Reading a minibinder interface on 3-isopropylmalate dehydratase

The target is the small subunit of 3-isopropylmalate dehydratase, or possibly one domain of it: MPKVHVFGRDHINTDEIIPARHLTTDVEAELAKFAMEDYDKDFVRRVESGDIVVAGADFGCGSSREHAVWALRGAGVGAVIAPNFARIFYRNAINNGFLALECERVTQAFQDGDEADLDLQGGTITNKRTGEALTFVPVPQFALDVQKAGGWLEYMREQEQRNALQEAGA

The starting design is an 81-residue minibinder: SEEDELWKELFELVREIYRKVENIENEEDIYKAAEEEAEKYGGRISEEYREEIFEMAELFVDQMILEVERRRRERMRRKNQ

Folding the sequences together gives this model.
Amino acid sequence: MPKVHVFGRDHINTDEIIPARHLTTDVEAELAKFAMEDYDKDFVRRVESGDIVVAGADFGCGSSREHAVWALRGAGVGAVIAPNFARIFYRNAINNGFLALECERVTQAFQDGDEADLDLQGGTITNKRTGEALTFVPVPQFALDVQKAGGWLEYMREQEQRNALQEAGA
Amino acid sequence: SEEDELWKELFELVREIYRKVENIENEEDIYKAAEEEAEKYGGRISEEYREEIFEMAELFVDQMILEVERRRRERMRRKNQ
């Protein structure tokens, strides 16, 4: 069961998510070692694969930095849930197949370390401690398909590979 | 729904860009081809979503550029071994 890590401050920026001093690489596994370093230096020691980050409004503000999405994904974060996201972070997340879910009251509904049940098809996140279920903005099936592929680029490769095989078989 | 229409229009644009640029290895040529494709699609995209769709398509083009650079670095690493 995924654990929730609560970063309840609004306006957590890309420098806090992945500090600029680490942008000398585009290797996800290397960036992952420093996810959230300038907000919570111990985060990467606590996070487990599939865990959820719950954050305040305007998460991912500041400079456009695709590395922020890579660092979070590489650290094993399965989704970030916040009332809203900085426009550019949200778009980078979608392009990389990383779940950025909009949910109004999420920071009030969870405490750090709570277990959560995330139902992407049903559009809910449930706090296992309290039983409270919150509805996030639904993710269209098309976007879920892109997320399963690992982003638009990977999705397009798979689509074009499938088309090429069908044409060859004809 | 309106969000479903946004995603459909974005998918169509991204697909056409991908097909146009997937085998281009020159960064400037990728940008030029992507701009030409986006211009052809501009009138087909719902006006209320056009800015957002183009901004997301630009991020996709940036990913294509990074992928080309990654392939180039891999080829150079192999030559130097």

The site is mostly helical. It includes the target's Arg87 to Asn95, a loop around Pro140, and helical residues from Phe142 to Asn163, with Asp26, Glu66 and Trp70 also taking part. The binder faces it with helices 1 and 3. All structures here are predictions, and each verdict on binding is computed from them, not measured. Each candidate is made from, and compared with, the best design so far, called the baseline. Mutations are always in the binder.

Q: What happens with Glu55Asp, in helix 3?

A: The candidate ranks level with the baseline, which stays. Glutamate forms salt bridges with the target's Arg87 and Arg91. The shorter aspartate keeps the charge and still pairs with Arg91, so reaching Arg87 from here seems dispensable.

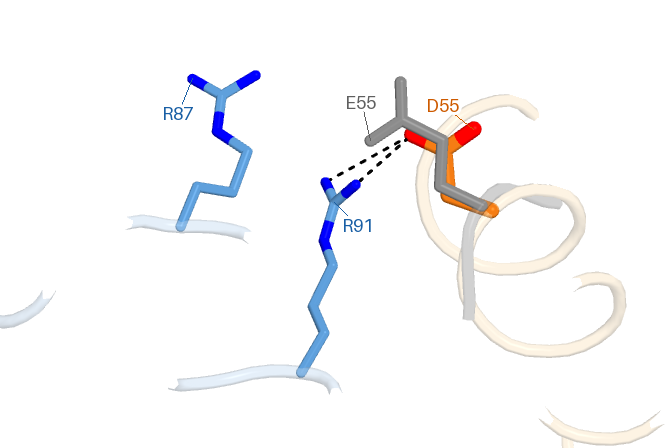
Glu55Asp beside the target's Arg87 and Arg91, with the old side chain gray, the new one orange and target residues blue. The close-ups each come from a single predicted structure, whose polar contacts are dashed; a bond that most other predictions lack is treated as absent in the text.

Q: Does Lys8Arg, in helix 1, make a difference?

A: It is predicted to be harmless, with no gain, and is not kept. Both side chains are positive, and neither holds a steady contact with the target.

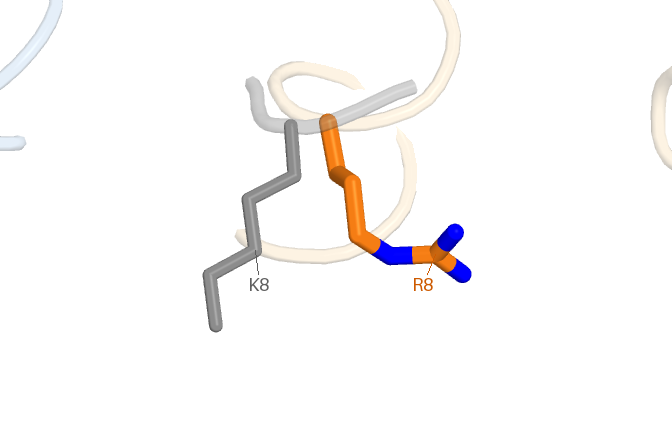
Lys8Arg, with no target residue near enough to draw.

Q: How do the helix 3 mutations Glu52Asp/Arg73Gln fare together?

A: The modelled interaction gets weaker, and the baseline stands. Glu52 lies against the target's Arg91 and pairs with its charge, whereas aspartate pairs with Arg87 instead. At position 73, neutral glutamine gives up the salt bridge to the target's Asp26. Either change could be responsible.

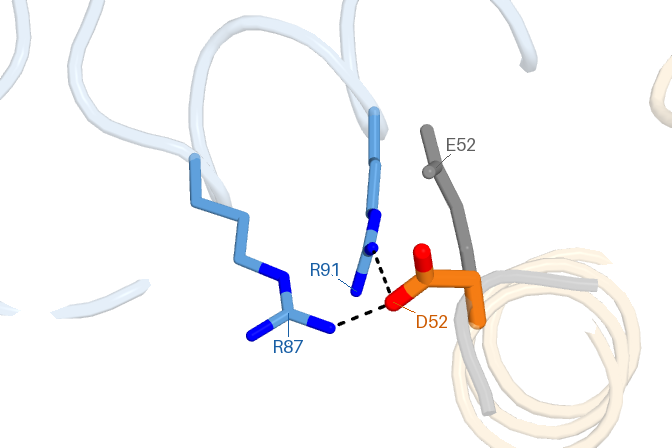
Glu52Asp with the target's Arg87 and Arg91.

Q: What about Gln63His, in helix 3?

A: It scores below the baseline and is dropped. Glutamine hydrogen-bonds to the target's Glu66, Asn96 and the backbone of Asn95. Histidine keeps the bond to Glu66 and rests against Asn95, while the binder's Glu67 loses its salt bridge to the target's Arg157. A rigid ring may be too bulky for this polar spot.

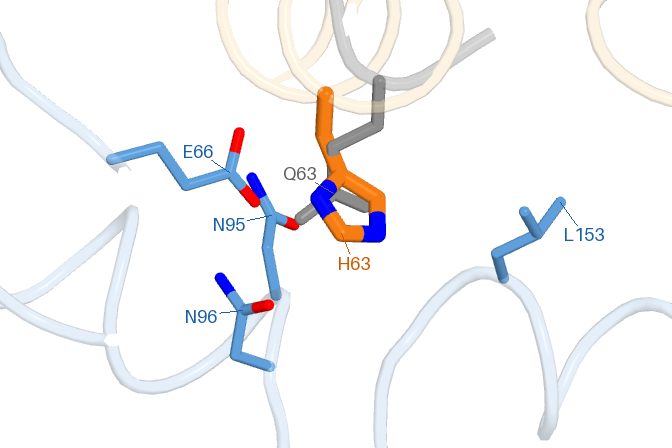
Gln63His among the target's Glu66, Asn95, Asn96 and Leu153.

Q: What does Tyr18Glu do in helix 1?

A: Predicted binding is far weaker, so tyrosine stays. Its ring lies across the target's Leu153, Met156, Arg157 and Glu160, and with glutamate the binder cannot be placed reliably. Losing that broad surface and bringing a negative charge near Glu160 probably both hurt.

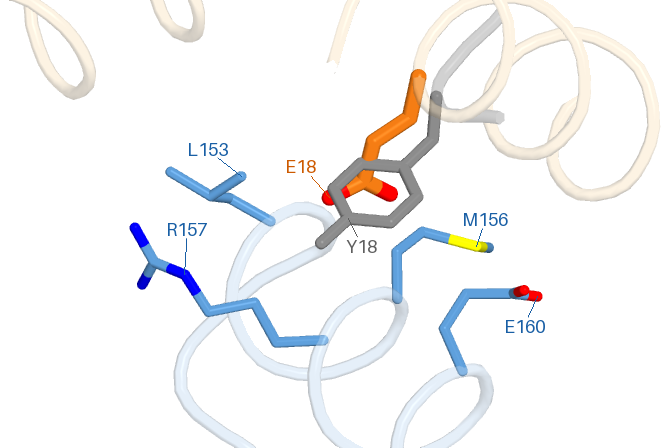
Tyr18Glu overlaid on the baseline's pose, with the target's Leu153, Met156, Arg157 and Glu160.

Q: Does Arg73Met change the ranking?

A: The candidate ranks about the same, leaving the baseline in place. Methionine makes no lasting contact, so the salt bridge to the target's Asp26 appears optional. This casts suspicion on Glu52Asp in the earlier pair, although that mutation is not tested alone.

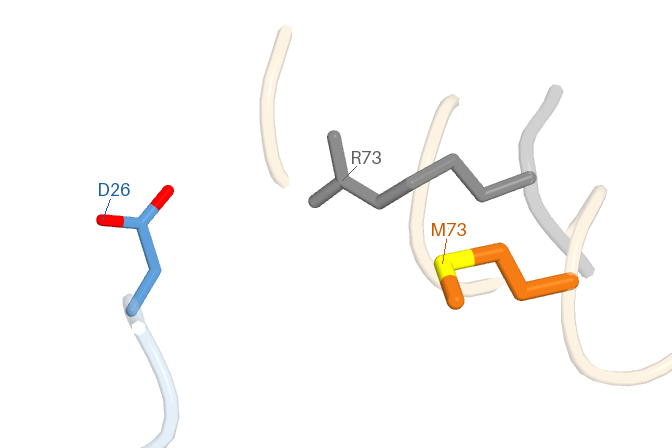
Arg73Met near the target's Asp26.

Q: What follows from Gln63Pro?

A: It ranks far worse and is discarded. The model finds no trustworthy binding arrangement. Proline cannot make glutamine's hydrogen bonds to the target's Glu66, Asn95 and Asn96, and it lacks the backbone hydrogen a helix needs, so it probably distorts helix 3.

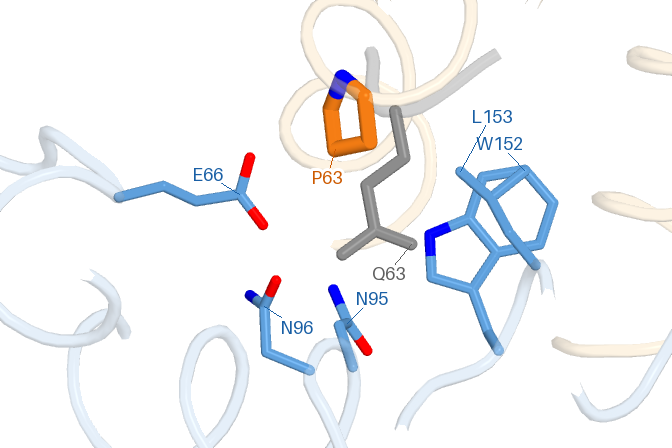
Gln63Pro with the target's Glu66, Asn95, Asn96, Trp152 and Leu153.

Q: How does Phe60Leu, in helix 3, compare?

A: It is predicted to be very harmful, so phenylalanine remains. The ring nestles against the target's Trp152, Leu153 and Met156, and the leucine variant has no dependable placement. Leucine is hydrophobic too, which suggests that this patch needs the size and flat face of the ring.

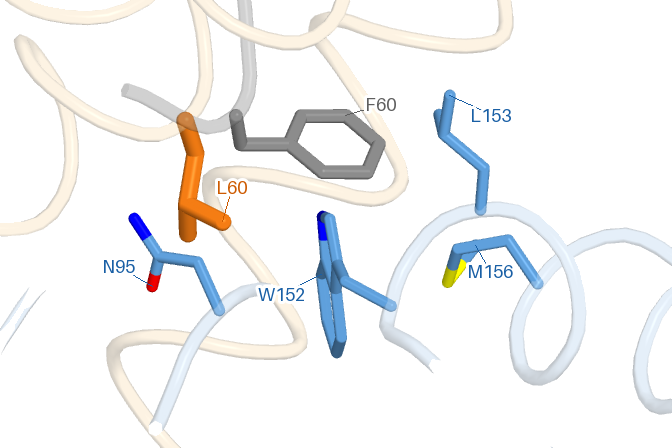
Phe60Leu facing the target's Asn95, Trp152, Leu153 and Met156.

Q: And Gln63Ser?

A: The modelled interaction gets stronger, and this becomes the baseline. Serine hydrogen-bonds to the target's Asn95 and lets go of Glu66 and Asn96. The binder's Met56 now reaches the target's Trp152, and its Leu59 reaches Asn95, although its Trp7 loses touch with the target's Ala143 and Trp152 and its Glu55 with Arg87. A small polar residue may let helix 3 settle better, without histidine's bulk or proline's backbone strain.

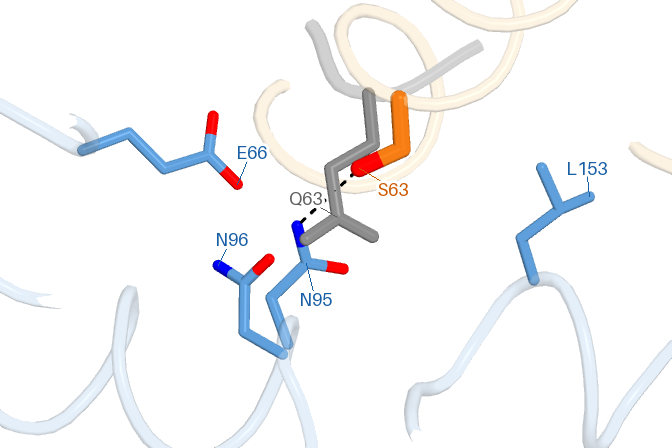
Gln63Ser with the target's Glu66, Asn95, Asn96 and Leu153.

Q: What is the effect of Glu3Gln, near the start of helix 1?

A: Predicted binding is essentially unchanged, and the mutation is not adopted. Glutamate only grazes the target's Pro140 in this baseline, and glutamine has no consistent partner. Contacts shift elsewhere, but the charge here seems to matter little.

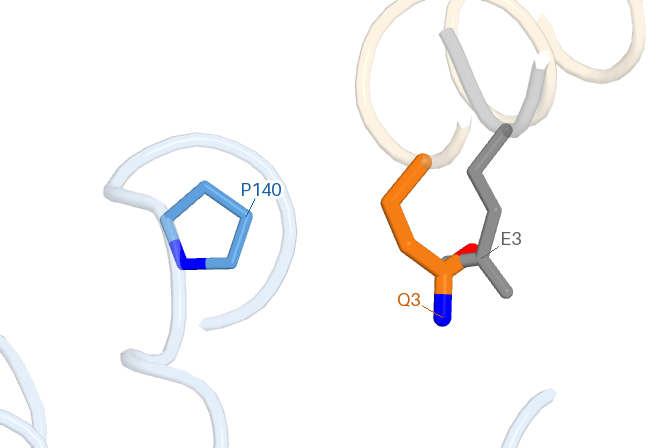
Glu3Gln near the target's Pro140.

Q: Where does Met56Ile, in helix 3, rank?

A: It ranks better and is carried forward. Methionine touches the target's Arg91, Ile94 and Trp152. Isoleucine keeps Arg91 and Ile94 but leaves Trp152, while the binder's Trp7 gains the target's Ala143, Val146 and Trp152. The compact, branched side chain may preserve hydrophobic packing while making room for helix 1.

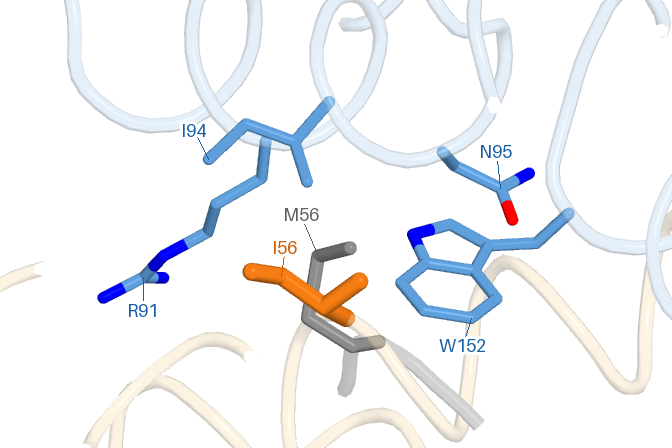
Met56Ile with the target's Arg91, Ile94, Asn95 and Trp152.

Q: What comes of Trp7Phe, in helix 1?

A: The candidate scores above the baseline and replaces it. Tryptophan contacts the target's Ile94, Pro140, Phe142, Ala143, Val146 and Trp152. Phenylalanine keeps these except for Pro140 and Val146. The contacts alone do not explain the gain, though the smaller ring may fit this hydrophobic pocket more comfortably.

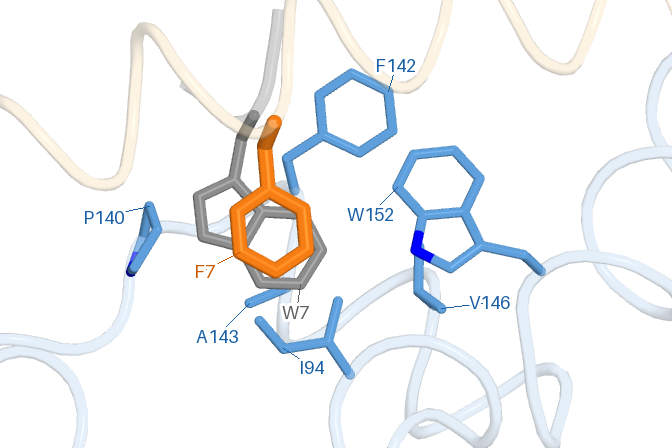
Trp7Phe among the target's Ile94, Pro140, Phe142, Ala143, Val146 and Trp152.

Q: How does Leu10Glu, in helix 1, turn out?

A: The modelled interaction gets much weaker, so leucine is retained. It rests on the target's Trp152, whereas glutamate forms a salt bridge with Arg91. The binder's Phe7 also loses Trp152, and its Glu52 stops packing against Arg91. The new charge pair apparently cannot repay the disruption of a hydrophobic cluster.

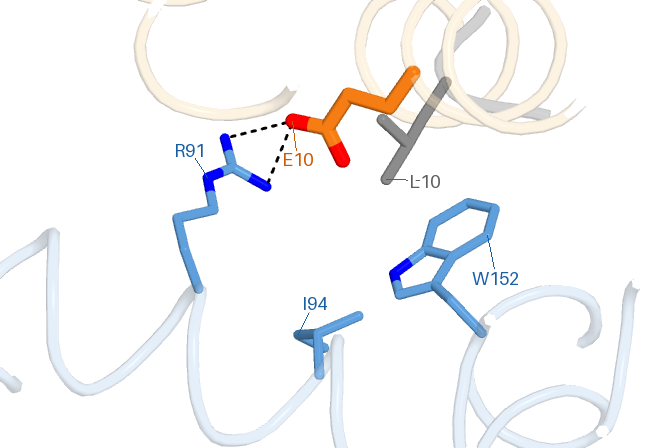
Leu10Glu with the target's Arg91, Ile94 and Trp152.

Q: What happens with Tyr18Trp?

A: It scores far below the baseline and is set aside. Tryptophan covers the target's Leu153, Met156 and Glu160, as tyrosine does here, and adds Arg157. However, the binder's Arg19 loses its salt bridge to Glu160, and its Arg71 comes close to the like-charged Arg157. The larger ring may push the binder out of register. Together with the glutamate result, this suggests a close fit to tyrosine.

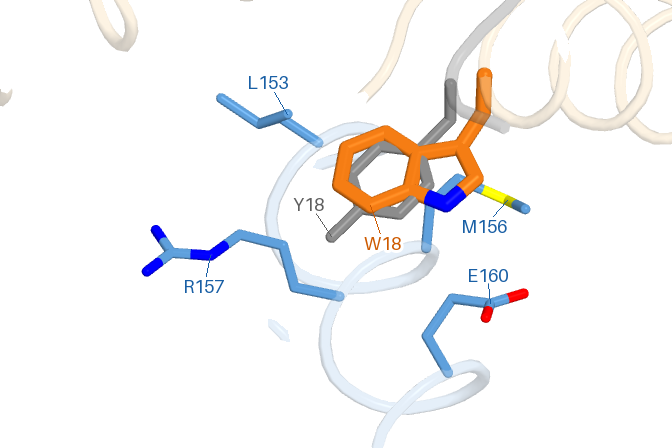
Tyr18Trp against the target's Leu153, Met156, Arg157 and Glu160.

Q: What does Phe11Trp do in helix 1?

A: It is predicted to be harmless but no help, and the baseline holds. Both rings contact the target's Phe142, Trp152 and Met156. Tryptophan trades the target's Tyr155 for a hydrogen bond to Gln159, while the binder's Val14 loses Trp152. There seems to be room for either ring.

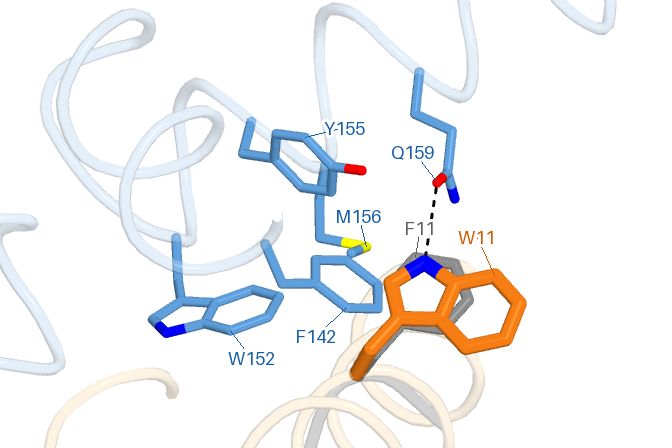
Phe11Trp with the target's Phe142, Trp152, Tyr155, Met156 and Gln159.

Q: How does Glu52Tyr fare?

A: Predicted binding is much weaker, so glutamate stays. Its packing and salt bridge with the target's Arg91 vanish, and tyrosine merely brushes Phe142. The binder's Phe7 also loses the target's Ile94, and its Glu55 no longer lies against Arg91. As the aspartate pair hinted, this position seems to need both negative charge and reach.

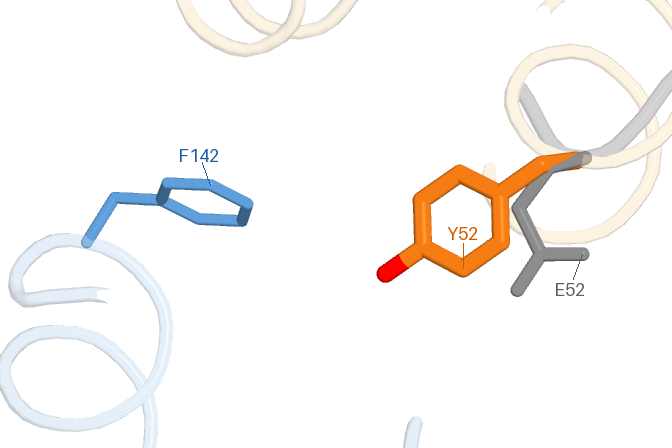
Glu52Tyr near the target's Phe142, with the earlier binder overlaid on the new pose.

Q: What about Ile56Asn?

A: The candidate ranks far worse and is not kept. In this baseline isoleucine touches the target's Arg91, Ile94 and Asn95, but asparagine retains only Arg91. The binder's Phe7 loses Ile94 as well. A polar amide probably cannot support the hydrophobic packing that methionine and isoleucine both provide.

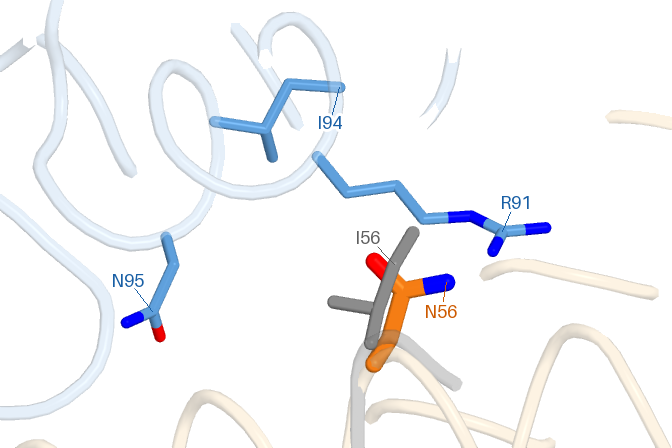
Ile56Asn beside the target's Arg91, Ile94 and Asn95.

Q: What do Glu3Met/Asp4Glu do together in helix 1?

A: The pair is predicted to be helpful and becomes the baseline. Glu3 touches the target's Pro140 here, and methionine extends that contact to Val139. The longer Glu4 rests on Pro140, which aspartate only skims, and the binder's Phe7 gains the target's Val146. Better coverage of this nonpolar loop is a plausible cause, but neither mutation can be credited alone.

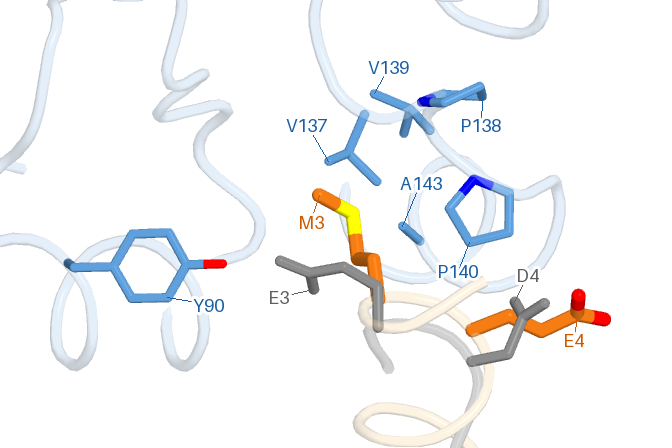
Glu3Met/Asp4Glu with the target's Tyr90, Val137, Pro138, Val139, Pro140 and Ala143.

The best design carries Glu3Met/Asp4Glu/Trp7Phe/Met56Ile/Gln63Ser. It ranks far better than the start, and its interface is predicted with confidence.

Its sequence is: SEMEELFKELFELVREIYRKVENIENEEDIYKAAEEEAEKYGGRISEEYREEIFEIAELFVDSMILEVERRRRERMRRKNQ

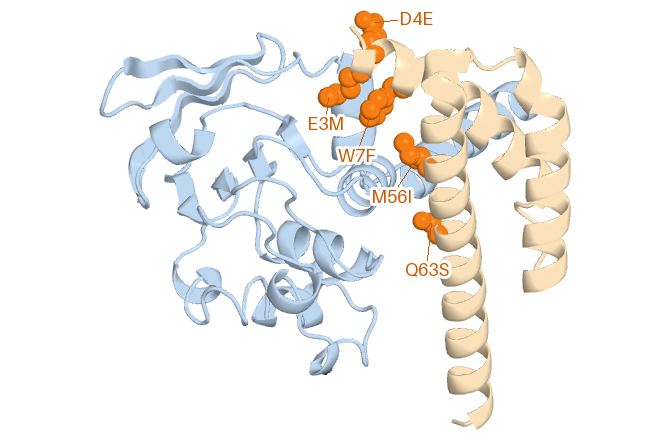
The final complex, with the target pale blue, the binder pale orange and side chains that differ from the start as orange spheres.

What does this target want from a binder? The predictions favor well-fitted hydrophobic side chains over the target's Ile94, Phe142, Trp152, Leu153 and Met156. In the binder, that means phenylalanine at 7 and 60, leucine at 10, phenylalanine or tryptophan at 11, tyrosine at 18 and isoleucine at 56. They also favor glutamate at 52 for the target's Arg91, a small polar serine at 63 for its Asn95, and methionine at 3 together with glutamate at 4 along its Pro140 loop. The binder's positions 8, 55 and 73 tolerate the single changes tried.

The predictions argue against charged or polar replacements at the binder's 10, 18 and 56, leucine at 60, tryptophan at 18, tyrosine at 52, and histidine or proline at 63. A bigger side chain or a new salt bridge is no guarantee of stronger predicted binding, especially when it unsettles the neighboring contacts.